A tryptophan on a loop, set among glutamates and aspartates, marked the binding site on the target, the ferredoxin of a bacterial isoprene monooxygenase. The binder was a helical miniprotein of 89 residues.

Target sequence: MADGQDNDFVDLISEDELWNDEMESFDVGDDEVLLMKVNGEVRAYDGICPHQSISLIEGEFDNGVLTCRAHEWQFDALTGAGINPRDTCLIRHDVRIVDGVIQVRLKSPAQAQH

Starting binder: QLKLLNEATLDRFVKHAMKKFNRRVKRHYSPNFDREEIEQEIREFVIREWEKFQRQNGPIDEDVFQRIFNRDAREFLRDLLRRHGLRRR

The two are predicted to dock like this:
């Protein structure tokens, strides 16, 4: 029948409300989602740093690099891949734009990390 | 000779920052804050950032200013929430 895409996607904000080189956090159910725009491309990640339970929105984002506030772990904002340390990555969620609205569908940690 | 930010552009940046503030308030304990005071502080921040950047770089491209503004606004909004007693849940 209908695929899970439409049933699982939730609206976050209008794409015009997220400027380039900006990040914002949202609560989706019990989960925190970090939304970023880099080079005009929108990315959605789990909002909690994989090292410690701190919100990534509290960190720094500059020149395509997300830096967690706690131990200054760094991630490539386009790919979610760890820069320092390199053996980690952000949990990436599905994102799409429908009628000018950014929507997200959450992936479980097991589905995203492998 | 500094050029003033035109009113429509100022309003656009203020509106953007107010929307970010309002979204973040939902994720904090929100005892009591005056929305008009918050908007005024944000407006003053936008004006200060414009003047600072113009002094350092001369006449500027709005796209360049927007990028610098977005960077500085994150710390400003964090401090604004803290100064008004809004603590992360």
């Amino acid at each position: 029948m209908a695929d899970g895409q439409d049933n699982d996607f939730v609206d976050l904000i209008s794409e015009d409300e997220l400027w380039n080189d900006e990040m914002e956090s949202f609560d989706v159910g019990d989960d925190e989602v970090l939304l970023m725009k880099v080079n005009g491309e929108v990315r959605a990640y789990d909002g909690i740093c994989p090292h410690q339970s701190i919100s990534l929105i509290e960190g720094e984002f500059d020149n395509g690099v997300l830096t967690c506030r706690a131990h200054e772990w760094q991630f490539d904002a386009l790919t979610g891949a760890g820069i320092n340390p390199r053996d980690t990555c952000l949990i990436r969620h599905d994102v799409r734009i429908v009628d000018g609205v950014i929507q997200v569908r959450l992936k479980s940690p097991a589905q995203a990390q492998h | 000779q500094l050029k003033l930010l035109n009113e429509a552009t100022l309003d656009r940046f203020v509106k953007h920052a107010m929307k970010k503030f309002n979204r973040r308030v939902k994720r904090h304990y929100s005892p009591n804050f005056d929305r008009e005071e918050i908007e005024q502080e944000i407006r003053e921040f936008v004006i200060r950032e414009w003047e600072k950047f113009q002094r350092q770089n001369g006449p500027i491209d709005e796209d360049v200013f927007q990028r610098i503004f977005n960077r500085d606004a994150r710390e400003f909004l964090r401090d604004l929430l803290r100064r008004h007693g809004l603590r992360r849940r």

All structures and changes in binding described here were predicted, not measured. Target residues are identified as such, and all others belong to the binder.

Initially, F13 and H16 on helix 1 and Q66 and F69 on helix 3 surrounded that tryptophan, target W19. Along helix 1, K19, K20, R23, R24 and R27 faced target carboxylates, as did R78 on helix 3 and R88 in the tail. Each mutant was compared with its parent, the best design up to that point.

The combination F13A, R23A and R24W ranked far worse. No reliable pose emerged, leaving only the old contacts as a guide. F13 had lain against target W19, R23 had paired with target E17 and E24, and R24 with target E24. Losing aromatic surface and positive charge together probably undermined helix 1's grip.

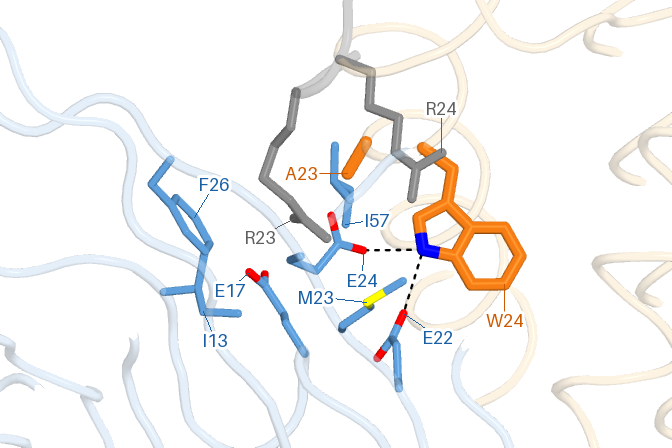
R23A and R24W near target I13, E17, E24 and F26, with old side chains gray, new ones orange and target residues blue. In every panel, a dashed line is a polar contact in that particular model; only those that persist from model to model count as bonds in the text.

With R23A, R27Y and N70H, binding was predicted to be much weaker, and the binder could not be placed with confidence. Neither alanine nor tyrosine could reproduce the salt bridges from R23 to target E17 and E24 or from R27 to target D27 and E32. N70's hydrogen bond to the backbone of target N20 was also at risk.

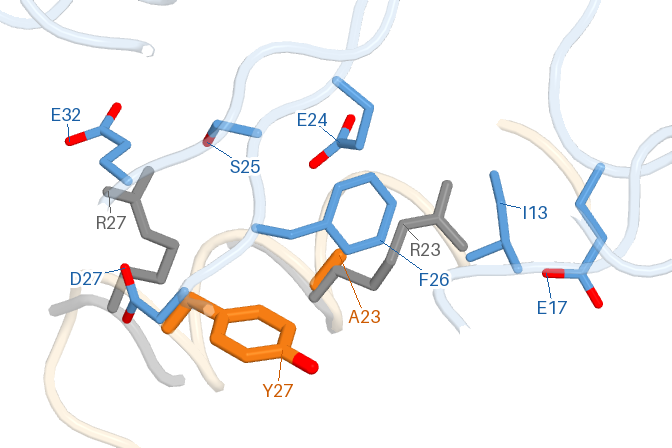
R27Y and R23A, laid onto the parent's pose, with target E17, E24, D27 and E32.

The mutant carrying Q1N, F53Y and R74Q ranked better and became the parent. Positions 1 and 53 made no lasting target contact. On helix 3, Q74 stayed against target M23 but gave up target F61, while N70 gained contact with target E22 and R71 with target D62. The helix may have settled more favorably, though no single replacement could be credited.

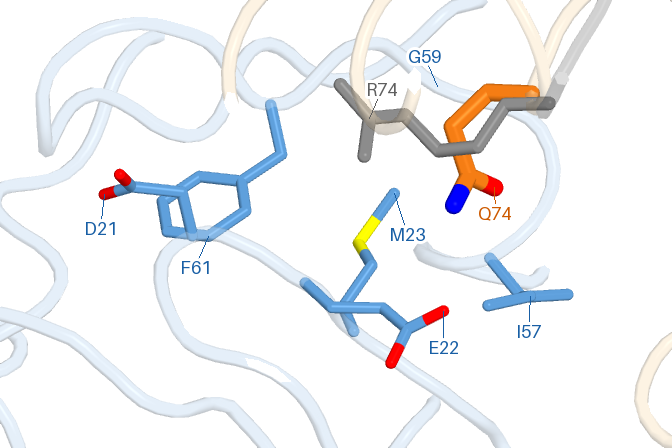
R74Q with target M23, G59 and F61.

Together, K20Q, R27S and R89I were predicted to destabilize the complex severely. Q20 offered only a hydrogen bond to target E22, where lysine had formed salt bridges with target E22 and E24. S27 lost target D27 and E32, and R88 lost its partners too. Position 89 had no steady contact either way, so the charges removed from helix 1 were the more obvious suspects.

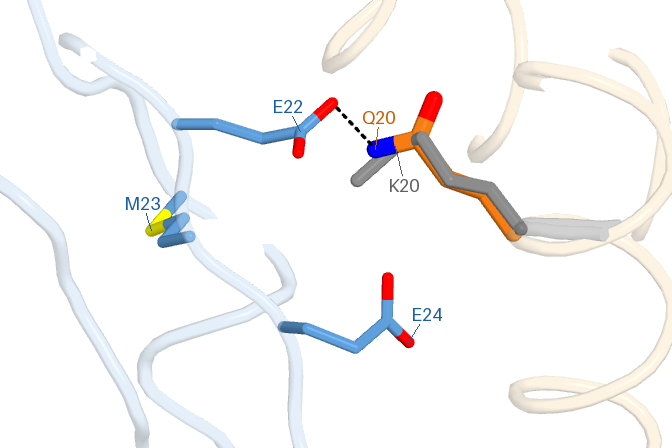
K20Q with target E22, M23 and E24.

Q74R, R78F and R88L gave a far worse ranking. The restored R74 hydrogen-bonded to the target backbone, and F78 traded a backbone hydrogen bond for packing against target I57 and E58. Leucine, however, could not maintain R88's salt bridges to target E32 and E58 or its hydrogen bond to target S55. The new contacts apparently did not compensate.

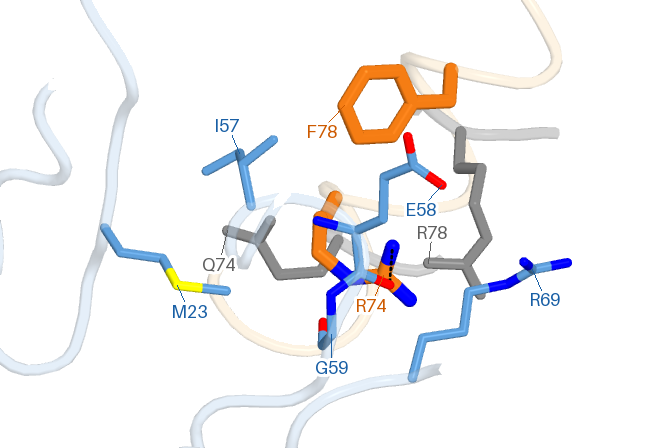
Q74R and R78F with target M23, I57, E58 and G59.

A mutant with F13L and R88Y was predicted to bind much more weakly. L13 still touched target W19, but Y88 made none of arginine's polar contacts. Losing the tail's charge was a plausible cause, as was offering the tryptophan a smaller, nonaromatic partner.

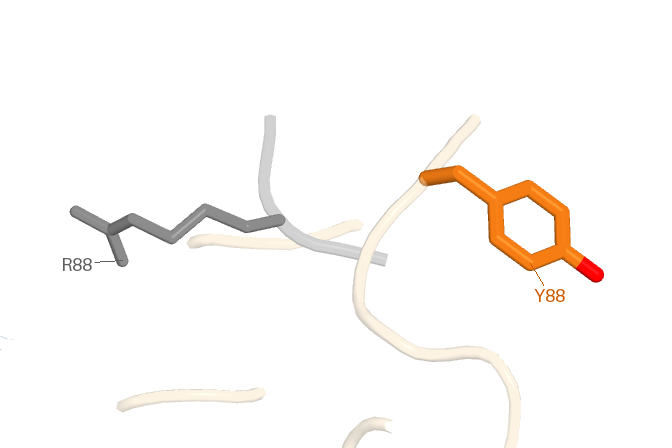
R88Y, with the parent laid onto the new pose and no target residue near enough to draw.

F13Y and N70V were predicted to stabilize the complex, and both were carried forward. Y13 kept a ring against target W19. V70 exchanged the hydrogen bond to the backbone of target N20 for packing against target W19 and D21, while retaining target E22. Valine may have extended the nonpolar cradle around the tryptophan, although its effect was not separated from tyrosine's.

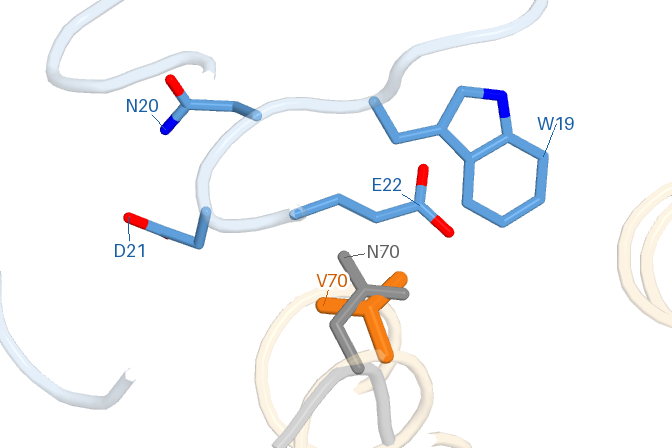
N70V with target W19, N20, D21 and E22.

Introducing R24K, Q66E and R78Q left the ranking essentially unchanged, and the parent was retained. K24 preserved the salt bridge to target E24, and E66 still lay against target W19. Q78 only grazed target I57 and E58, a loss perhaps offset by a new salt bridge from R71 to target D62.

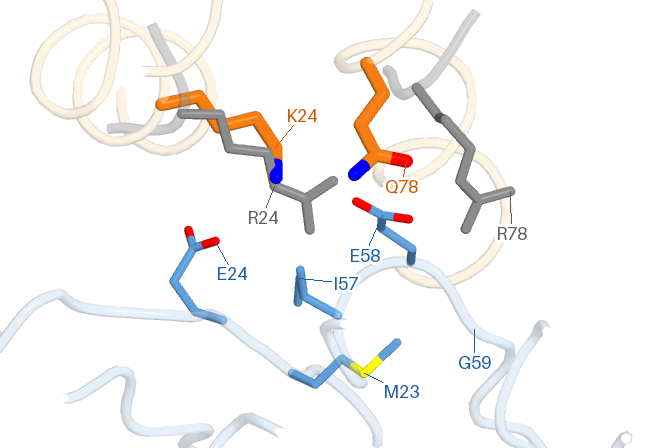
R78Q and R24K with target E24, I57, E58 and G59.

The pair R12I and H16L ranked far worse and yielded no trustworthy pose. Both original helix 1 residues had rested on target W19, and H16 had also hydrogen-bonded to target E22. Histidine combines a flat ring with polar nitrogens, a likely advantage over leucine where an aromatic residue adjoins an acid.

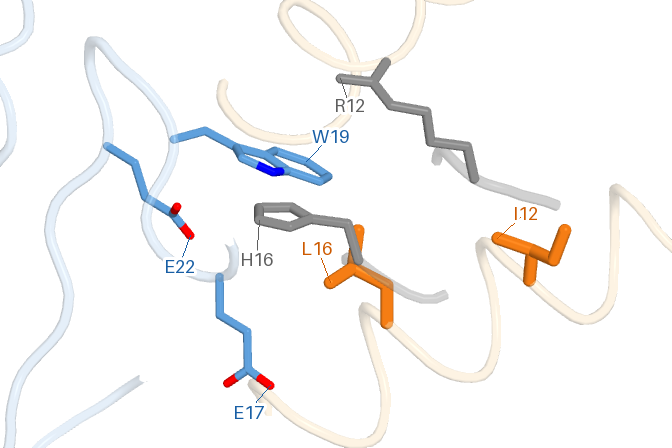
H16L and R12I with target E17, W19 and E22.

With R24I and R67Y, the design was predicted to bind more tightly and became the new parent. On helix 3, Y67 kept arginine's contact with target D21 and added hydrogen bonds to target D62 and the backbone of target N63. Q74 also reached the backbone of target F61. These gains plausibly outweighed I24's loss of contact with target E24 and I57.

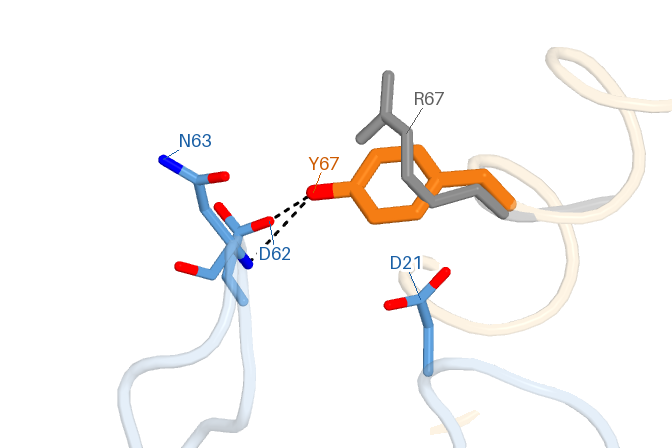
R67Y with target D21, D62 and N63.

K19L with R23W was predicted to destabilize the complex greatly. L19 touched target E17, and W23 lay against target I13 and F26, but the salt bridges from these positions to target E17 and E24 were gone. Hydrophobic bulk appeared to be a poor substitute for complementary charge.

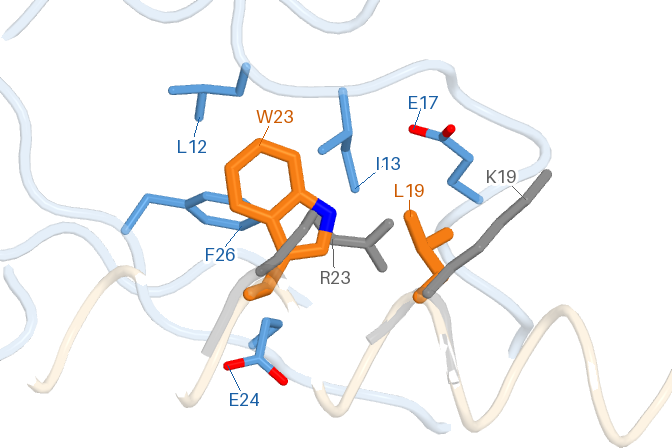
R23W and K19L with target I13, E17, E24 and F26.

The replacements H16K, K19R and Y67R ranked worse. The binder shifted, with K16 pairing with target E22 and E24, and R19 turning from target E17 to E24. R67 formed a salt bridge to target D21 but lacked tyrosine's hydrogen bonds. The new ion pairs seemingly came at the expense of fit, since R12 left target W19 and R23 left target I13.

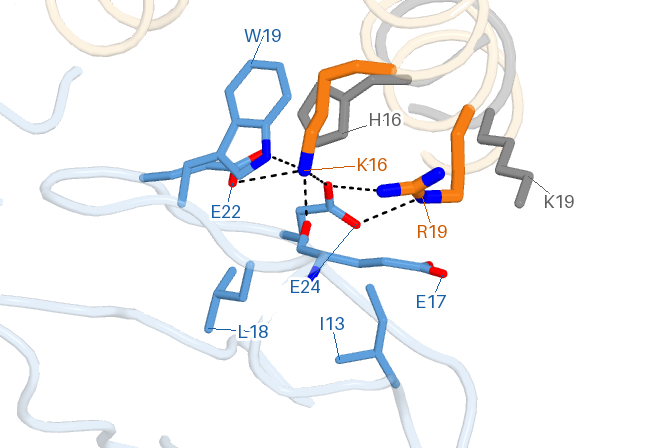
H16K and K19R with target E17, W19, E22 and E24, the parent laid onto the new pose.

For D11R and K19R, the prediction was weaker binding. Position 11 on helix 1 had no persistent target contact, and R19 kept the salt bridge to target E17 while adding packing against it. The contacts did not readily explain the decline, though a salt bridge between R89 and target D27 disappeared.

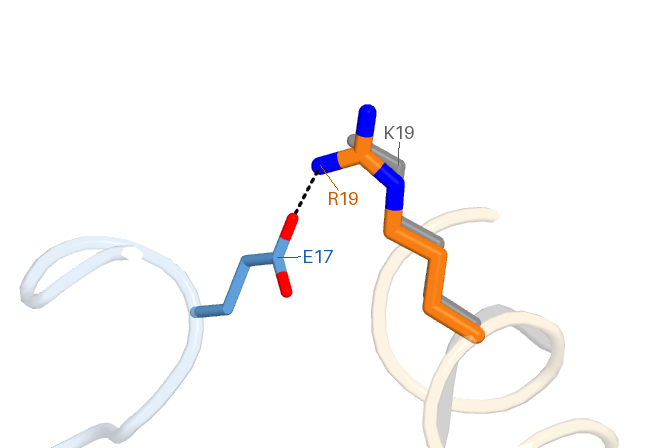
K19R with target E17.

Combined with K26A, K19R again ranked worse. R19 remained paired with target E17, and position 26 engaged the target neither before nor after. The recurrence suggested a preference for lysine at 19, without revealing a structural reason.

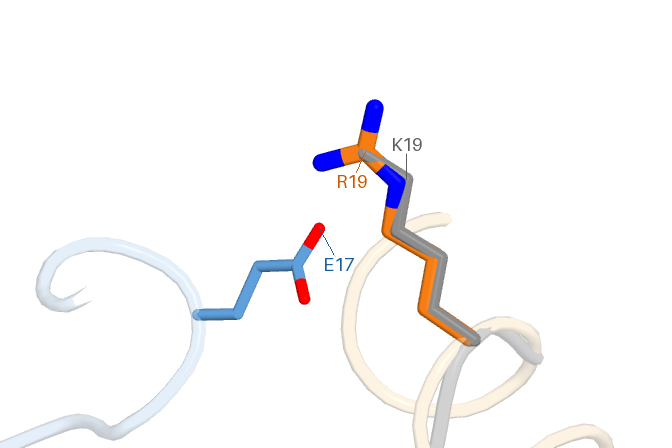
K19R beside target E17.

S30L and G85A made no appreciable difference to predicted binding and were not kept. Both lay in loops without steady target contacts. R89 lost its salt bridge to target D27 here too, suggesting that this interaction mattered little.

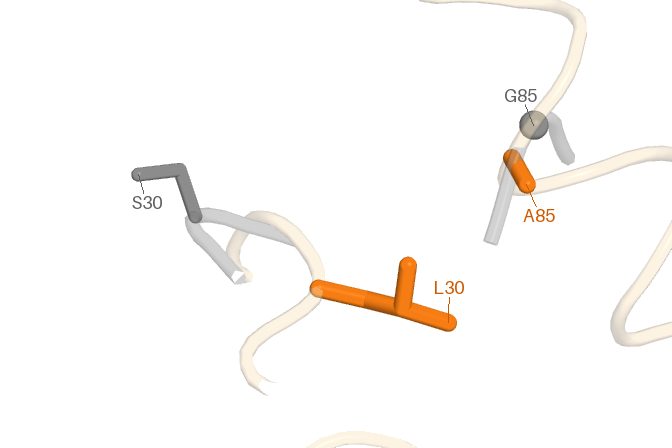
S30L and G85A, with the parent laid onto the new pose and no target residue close enough to show.

The set K19R, I47L and G85A was predicted to bind more weakly. R19 still paired with target E17, while L47 on helix 2 and A85 stayed off the interface. Every mutant containing K19R had fallen behind, so arginine's broader tip may have fitted less well than lysine's amine, although that replacement was never tested alone.

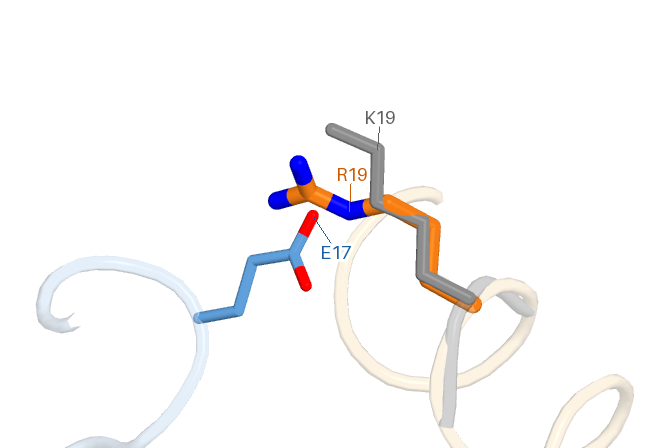
K19R and the neighboring target E17.

Y13V and R27F produced a far worse ranking. Valine scarcely reached target W19. F27 lay against target F26 but could supply neither the hydrogen bond to target S25 nor the salt bridges to target D27 and E32. Losses at either position could have accounted for the result.

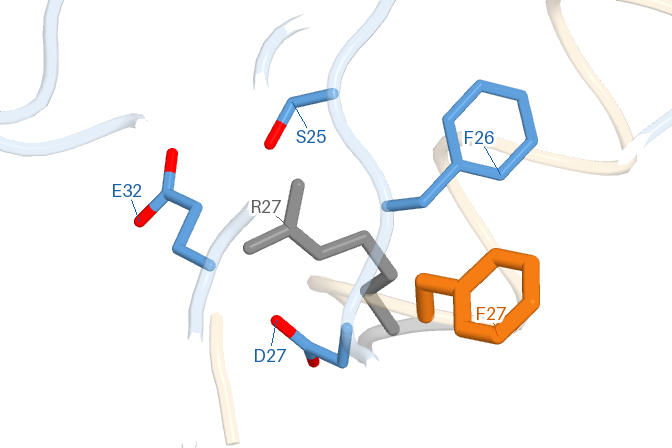
R27F with target S25, F26, D27 and E32.

R23K and R88E were predicted to weaken binding sharply. Despite keeping its charge, K23 formed no salt bridge to target E17 or E24, suggesting that arginine's reach and shape mattered here. E88 disengaged from target E32 and E58, as expected for an acid facing other acids.

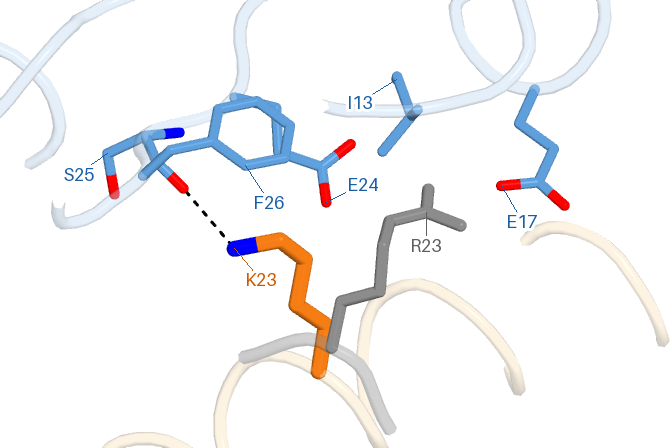
R23K with target I13, E17, E24 and F26.

A mutant bearing Q74T and R78K ranked worse. K78 still hydrogen-bonded to the backbone around target I57 and G59, whereas T74 lost the bond to target F61 and only brushed target M23. Threonine was probably too short, although lysine could have contributed to the decline.

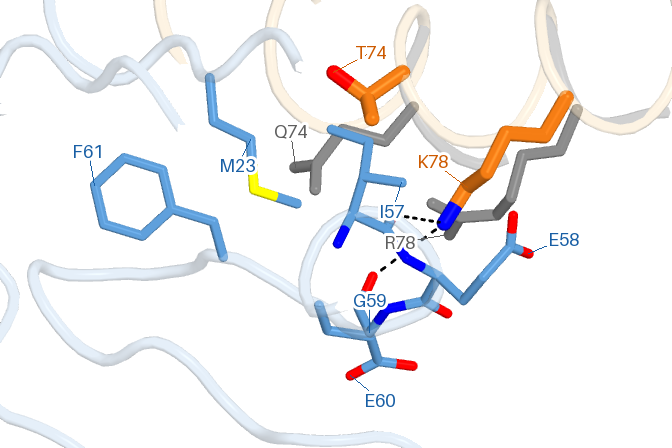
R78K and Q74T with target M23, I57, E58, G59 and F61.

The best design was therefore the parent established by R24I and R67Y, which also carried Q1N, F13Y, F53Y, N70V and R74Q. It ranked far better than the starting binder, and its interface was predicted with confidence.

Final binder: NLKLLNEATLDRYVKHAMKKFNRIVKRHYSPNFDREEIEQEIREFVIREWEKYQRQNGPIDEDVFQYIFVRDAQEFLRDLLRRHGLRRR

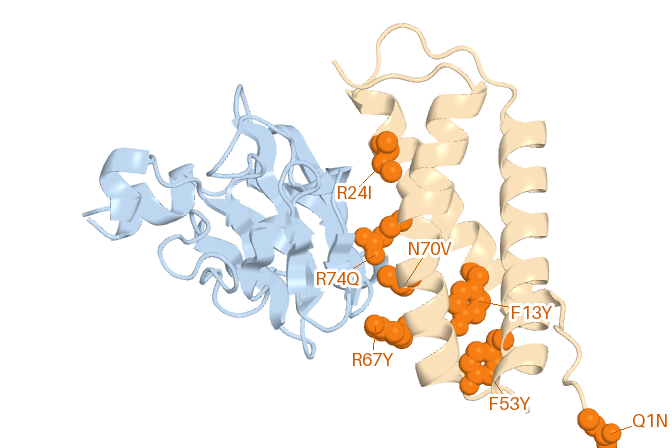
The final complex, with the target pale blue, the binder pale orange and side chains that differ from the start as orange spheres.

The predictions favored a binder that enclosed target W19 and answered the surrounding acids with well-placed positive charges. Because replacements came in groups, the preference at each position remained an inference. Around the tryptophan, the favored residues were an aromatic ring at 13, histidine at 16 and a compact nonpolar side chain at 70, supported by R12, Q66 and F69. The acidic surface called for lysine at 19 and 20 and arginine at 23, facing target E17, E22 and E24, and for arginine at 27 and 88, facing target D27, E32 and E58. Helix 3 fared best with tyrosine at 67, glutamine at 74 and arginine at 78, all hydrogen-bonded to the target backbone, though position 78 tolerated glutamine in one mutant and the charge at 24 was dispensable.

The predictions argued against shrinking residue 13, exchanging the charges at 19, 20, 23, 27 or 88 for neutral side chains, and placing an acid at 88. They also cautioned against treating lysine and arginine as interchangeable, since the better designs held lysine at 19 but arginine at 23, only a helical turn away.